Interviewer: The target is the selenium-dependent hydroxylase accessory protein YqeC from Treponema primitia.

Target sequence: MEDTLPIAEQMILIGATGRNAGKTVLATELIRLFKDDFTVIALKTTTVTQVGEPCPRGGKGCGACSISTPYVLEEEGISSGRDIPAECAGNCVASSAEKDTSRLLQAGAKRVFWLRSVKPSLAEGFSEFLKQIPPAALIIGESNSLREVVKPGCFIMVKAGEGEQVKPSAARVADLAQITVDSPITAERLKGVMAALNVSRDAGGRIQVRAEG

Starting minibinder: DEVRRARRDGGGISDEQAAVLFRFFFRLYLEDRDDAEDVIRQLARIFMRARDPERFIQRVARRLMRDMDDDERRELREFVRELMRELERQAR

Computed backbone of the complex, before any changes:
Amino acid sequence: MEDTLPIAEQMILIGATGRNAGKTVLATELIRLFKDDFTVIALKTTTVTQVGEPCPRGGKGCGACSISTPYVLEEEGISSGRDIPAECAGNCVASSAEKDTSRLLQAGAKRVFWLRSVKPSLAEGFSEFLKQIPPAALIIGESNSLREVVKPGCFIMVKAGEGEQVKPSAARVADLAQITVDSPITAERLKGVMAALNVSRDAGGRIQVRAEG
Amino acid sequence: DEVRRARRDGGGISDEQAAVLFRFFFRLYLEDRDDAEDVIRQLARIFMRARDPERFIQRVARRLMRDMDDDERRELREFVRELMRELERQAR
Repeated sequence: MEDTLPIAEQMILIGATGRNAGKTVLATELIRLFKDDFTVIALKTTTVTQVGEPCPRGGKGCGACSISTPYVLEEEGISSGRDIPAECAGNCVASSAEKDTSRLLQAGAKRVFWLRSVKPSLAEGFSEFLKQIPPAALIIGESNSLREVVKPGCFIMVKAGEGEQVKPSAARVADLAQITVDSPITAERLKGVMAALNVSRDAGGRIQVRAEG
Repeated sequence: DEVRRARRDGGGISDEQAAVLFRFFFRLYLEDRDDAEDVIRQLARIFMRARDPERFIQRVARRLMRDMDDDERRELREFVRELMRELERQAR
């Protein structure tokens, strides 16, 4: 039930109905805007079908898409030791995620994490992530599926252009969005997001994220 | 008491959130002269939610000016002047 989900009041969570570029674009814009006044920590979440799942492209693969445990939580920007073959560049989950986490770091996030998880363990993996995050940090996460297992301070949905199919993961959570914004993320649309978003600190210095309205 | 009063004049907008909004809209104001009027109007609408918008805006602006050079401060003072005029217009 929605009322029993754990709450991450310090998190802005960003989902998208379609193409991946919209989530990460908004995340990087928000990081750039908030990094000068808040410590920003970013989270990318990737769900996998099962432990040991083979490379989607077939063959040996690079090992980055496979997980040997129900979830793996990694911090990016510190040597990962992972080499993604050129033949996978831009065409697989691991290559896409590495591009996204690099963009989040370049935007100014203090730390960036990548959570890979089978769906039943997603809540547990996120809980492990939260243990590492001080309450005074603003979390900017990008995921549709994570919204099914946590209530963020604010859930923002980026809507793909007219005619694009809504991803199943987005369809399951779209009604929970407190802010919606159309892609592409223009300055005008970003102003609208910022007008609807409220990030503050409570008496104890904990970050509180709310949607206005 | 003075600190408590200052925090309340934002009407639910924290000083940190206000600084983010102010810095973002000020940058847009400087970057695109064709949109400057609309940028001012939209930011004024946001700050109209504060309990004492004028006092709140002046405090936030002073905070930002500490880290600015003379040219930036001159531009920010003009931005604040235009924002104050727009707040008065919207309050009617």

Designer: All structures and effects here are computational predictions, and real binding may differ.

Interviewer: Which binds more strongly, the starting binder or its S14F, R23A variant?

Designer: The starting binder, by a wide predicted margin. Its loop residue S14 hydrogen-bonds to the backbone of target V199, and R23 in helix 2 forms a salt bridge with target D37. Neither new side chain can do the same, and the variant cannot be reliably placed. Either loss could be responsible.

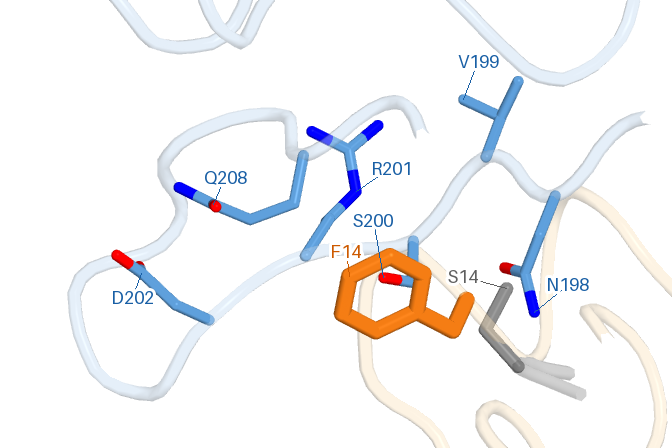
S14F overlaid on the earlier pose near target V199 and S200, with the old side chain gray, the new one orange and target residues blue. These views use one predicted model apiece and draw its polar contacts as dashes; the text counts only contacts that most of the models share.

Interviewer: True or false: A19R with D67S binds less tightly than the working design, our best so far.

Designer: False; predicted binding is roughly equal, so neither is kept. Binder A19 only grazes target D37, whereas arginine reaches it and forms a salt bridge, without evident benefit. Position 67, in helix 4, has no lasting target contact either way.

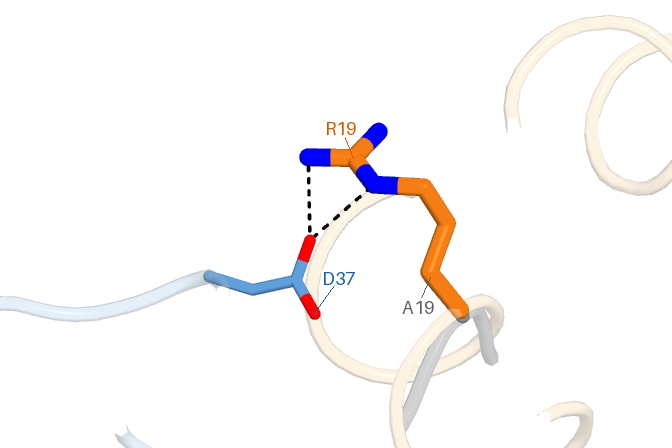
A19R beside target D37.

Interviewer: Does F24L with L28Y strengthen or weaken binding?

Designer: It is predicted to weaken it greatly, leaving no dependable binding mode. Binder F24 nestles among target L33, L190, K191 and M194, and binder L28 leans on K191. Leucine may underfill that largely hydrophobic site, or tyrosine may crowd position 28.

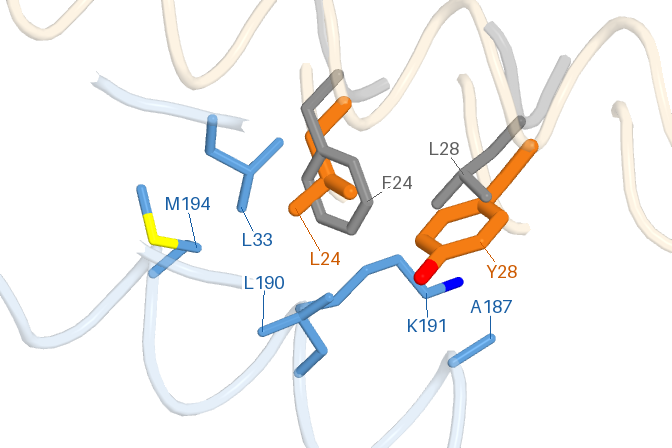
F24L and L28Y with target L33, L190, K191 and M194.

Interviewer: Is E16D with Q42L an improvement?

Designer: No, the prediction is a step backward. The shorter D16 keeps the salt bridge to target R201 but sits near the like charge of target D37. In helix 3, L42 touches target K191 and A195 but loses glutamine's hydrogen bond to target E188. Binder D38 also loses its bridge to K191, while binder R63 gains one to D37. Charge repulsion may contribute to the decline.

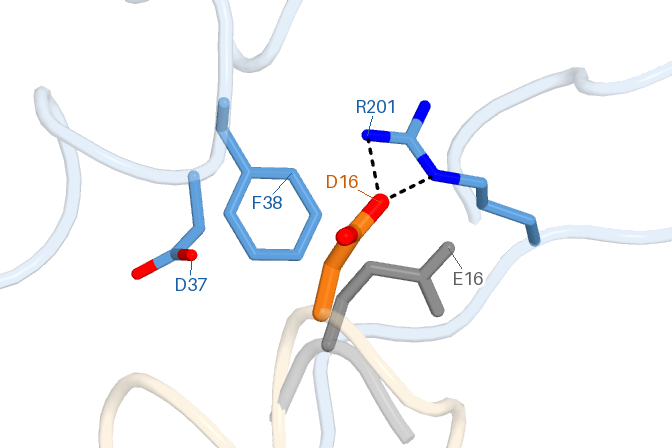
E16D among target D37, F38 and R201.

Interviewer: Does F25E with Q42N hold the target more firmly?

Designer: No, far less firmly in the prediction, with no convincing placement. Binder F25 and Q42 both rest against target K191. Glutamate might seem suited to a lysine, but the ring probably covers its hydrocarbon stem. Asparagine may also fall short of target E188.

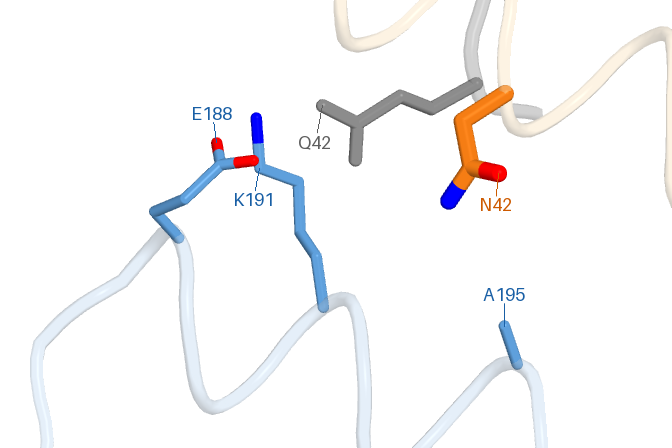
Q42N overlaid on the earlier pose near target E188, K191 and A195.

Interviewer: Up, down or flat: binding after I13N and R49M?

Designer: Predicted to go sharply down. Binder R49 hydrogen-bonds to the backbone of target A195 and touches target E212, while methionine loses both contacts. In the loop, I13 has no stable target contact and N13 only brushes target N198. Losing arginine is the visible cost, though the loop change could also matter.

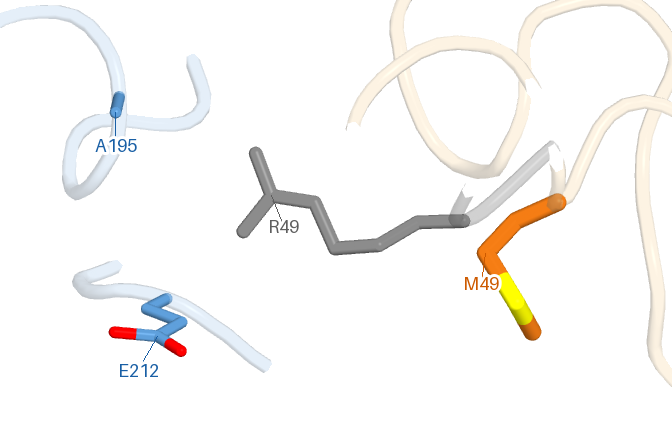
R49M near target A195 and E212.

Interviewer: How does S14E with V20T rank against the working design?

Designer: The working design is predicted to bind much more strongly. E14 still touches target S200 but loses serine's backbone hydrogen bond. Binder V20 fits among target L33, F34, D37 and F38; threonine gains hydrogen bonding to D37 but loses F38. A hydroxyl may suit this greasy patch poorly, although the mutations aren't separated.

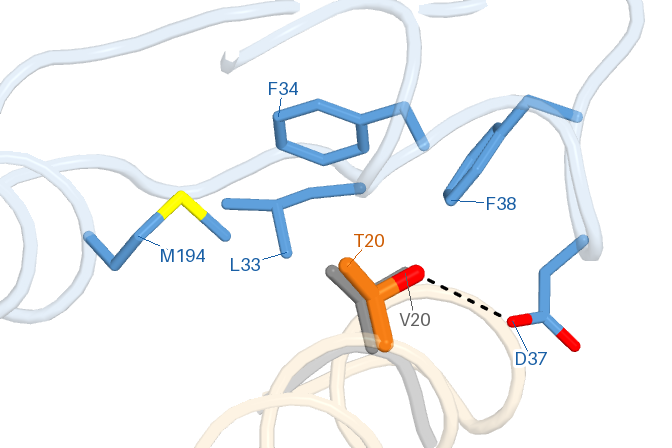
V20T among target L33, F34, D37 and F38.

Interviewer: True or false: Q17N with Q42E binds less tightly.

Designer: False; computed binding is about equal, and the working design stays. Binder Q17 hydrogen-bonds to the backbones of target L197 and V199, whereas N17 merely touches V199. E42 loses its hold on target E188 and K191. Those hydrogen bonds may be dispensable, or a new bridge from binder R63 to target D37 may compensate.

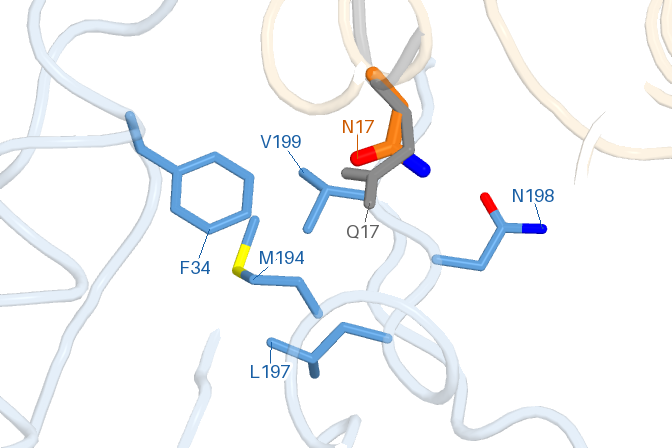
Q17N beside target L197, N198 and V199.

Interviewer: Would E16K with F24Y strengthen or weaken binding?

Designer: Weaken it severely, by prediction, and the binder finds no settled position. Lysine puts a positive charge where E16 pairs with target R201. Tyrosine adds a hydroxyl where F24 meets the hydrophobic target residues L33, L190 and M194. Either could be disruptive.

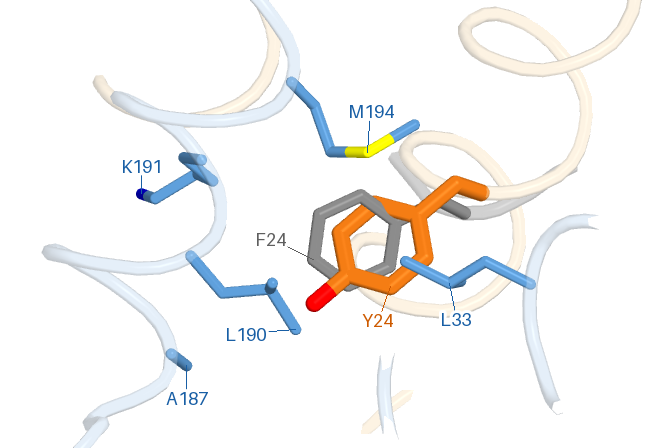
F24Y overlaid on the earlier pose among target L33, L190, K191 and M194.

Interviewer: Does Q17M with F25Y improve on the working design?

Designer: Yes, it is a predicted improvement and becomes the working design. M17 gives up the backbone hydrogen bonds but keeps touching target N198 and V199 and now reaches target F34. Y25 lies against target K191 as phenylalanine does. Binder I46 and R49 lose their packing with target A195 and E212, respectively. Methionine's hydrophobic reach is a plausible explanation, though it isn't isolated.

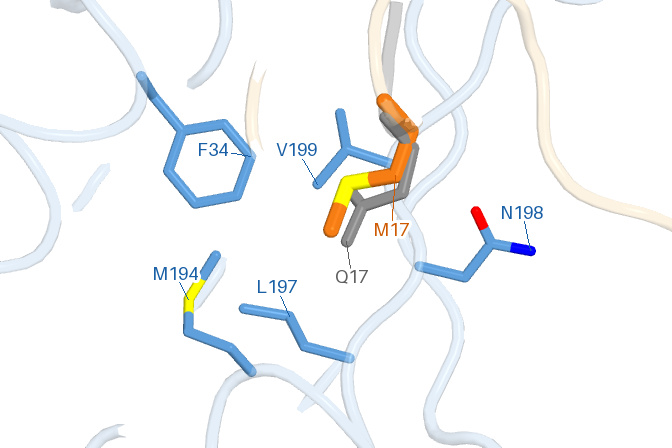
Q17M among target F34, N198 and V199.

Interviewer: Is the target bound more firmly after A19R with F22L?

Designer: Yes, more firmly in the prediction, so both join M17 and Y25 in the working design. R19 again turns a glancing contact with target D37 into a salt bridge. Binder Q42 recovers its hydrogen bond to target E188, and I46 its contact with target A195. Position 22 has no persistent target contact before or after, so any effect is probably indirect. A19R brings no gain in its earlier pairing, so it cannot take sole credit.

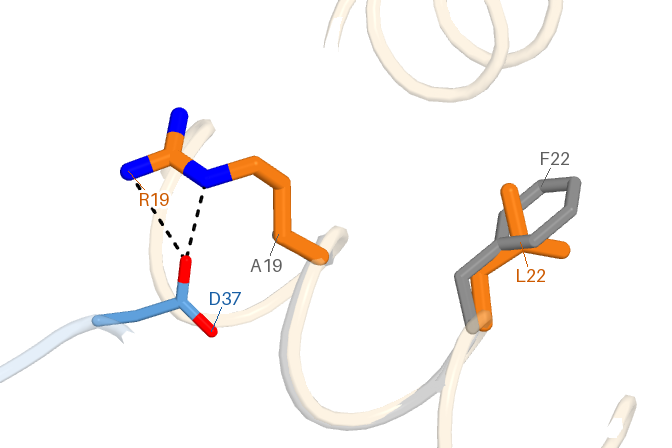
A19R and F22L, with target D37.

Interviewer: I13F with E16H: up, down or flat?

Designer: Far down in the prediction, with the binder's position uncertain. Binder E16 lies against target F38 and R201, and histidine lacks the negative charge to pair with that arginine. Binder I13 only skims target N198, so the contacts say little about phenylalanine there.

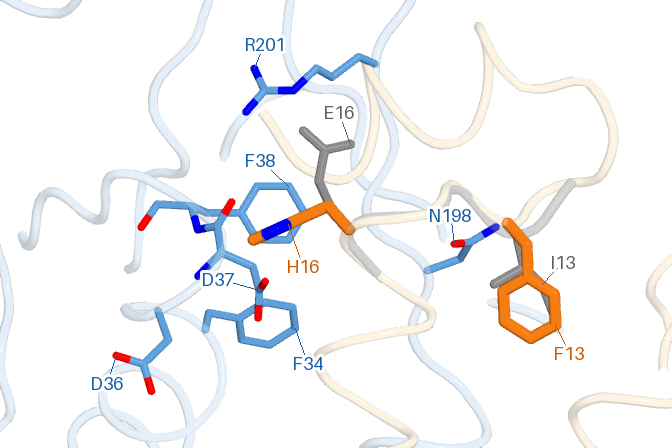
E16H and I13F overlaid on the earlier pose near target F38, N198 and R201.

Interviewer: Which binds more strongly, the working design or R23H with F24N?

Designer: The working design appears far stronger, and the variant has no trustworthy modelled placement. Histidine is shorter than R23 and mostly neutral, a poor partner for target D37. Small, polar asparagine probably cannot replace the ring between target L33 and M194.

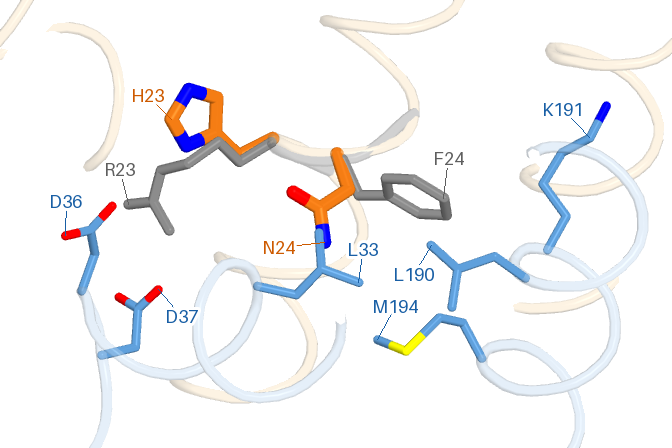
F24N and R23H overlaid on the earlier pose near target L33, D37 and M194.

Interviewer: True or false: R19N with R23H binds less tightly.

Designer: True, much less tightly by prediction, again without a clear binding mode. Binder F24 is intact this time, but both arginines that pair with target D37 are gone. That suggests this acidic loop needs a positive partner.

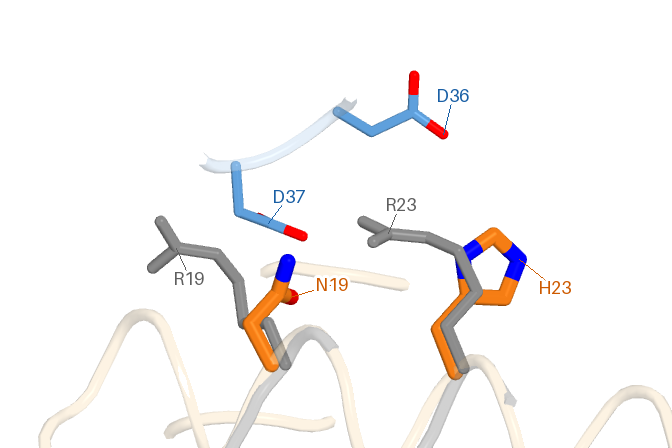
R23H and R19N overlaid on the earlier pose near target D36 and D37.

Interviewer: Is I13H with R23Y expected to strengthen or weaken binding?

Designer: To weaken it greatly, with no reliable placement. Tyrosine cannot form R23's salt bridge to target D37, and retaining binder R19 does not rescue the design. Histidine replaces an isoleucine that hardly meets target N198, but could still disturb the binder's loop.

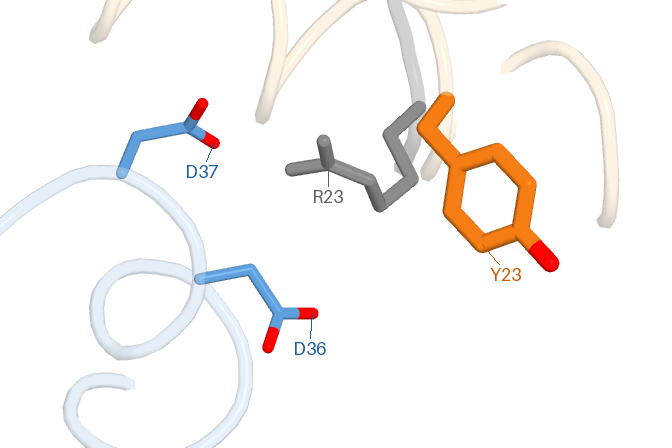
R23Y overlaid on the earlier pose near target D36 and D37.

Interviewer: Is R19Y with L21M an improvement?

Designer: No, it's a large predicted step backward. Y19 touches target D37 without a salt bridge, and M21 meets target M194 just as leucine does. Binder S14, M17 and Q42 gain contacts, while V20 loses target F38 and I46 loses target A195. Since the starting binder manages with A19, added bulk or shifted packing may matter alongside the lost charge.

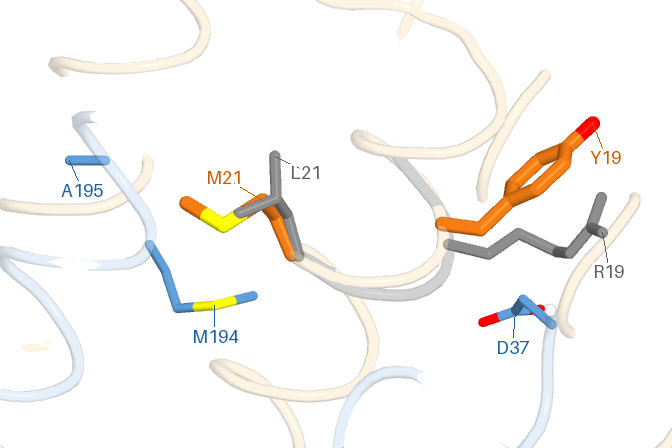
L21M and R19Y with target D37, M194 and A195.

Interviewer: Does Y25F with R27K leave the target bound more firmly?

Designer: No, about as firmly in the prediction, so neither is kept. Either ring at binder position 25 rests on target K191, suggesting the hydroxyl adds little. K27 loses only arginine's faint contact with target L33.

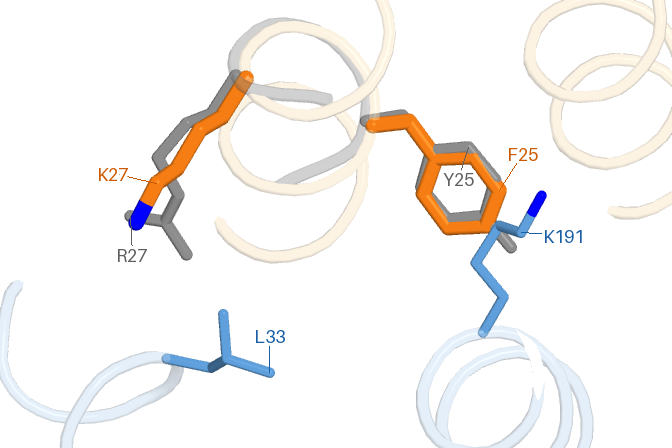
Y25F and R27K with target L33 and K191.

Interviewer: Which design is best overall?

Designer: The one carrying Q17M, A19R, F22L and F25Y, predicted to bind far better than the start, with a confidently modelled interface.

Final sequence: DEVRRARRDGGGISDEMARVLLRFYFRLYLEDRDDAEDVIRQLARIFMRARDPERFIQRVARRLMRDMDDDERRELREFVRELMRELERQAR

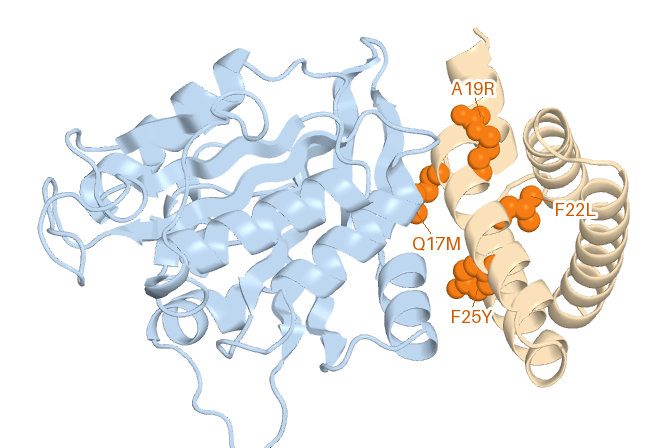
The final complex, with the target pale blue, the binder pale orange and side chains that differ from the start as orange spheres.

Interviewer: What does this target want from a binder?

Designer: The predictions favor a hydrophobic face on binder helix 2: V20 against target L33, F34 and F38, L21 on target M194, and F24 among target L33, L190, K191 and M194. Methionine at binder position 17 extends that face, and either phenylalanine or tyrosine at 25 joins L28 against target K191.

Around it, they favor matched charges: binder E16 for target R201, R23 supported by R19 for target D37, and R49 for target E212. Binder S14 supplies a small hydrogen-bond donor for the backbone of target V199, while the glutamine hydrogen bonds at 17 and 42 look more negotiable.

Mutations come in pairs, so individual blame stays uncertain. Still, the predictions argue against shrinking F24, adding polarity at 20 or 24, putting an acid at 25, replacing I13 or S14, or giving up E16, R23 or R49.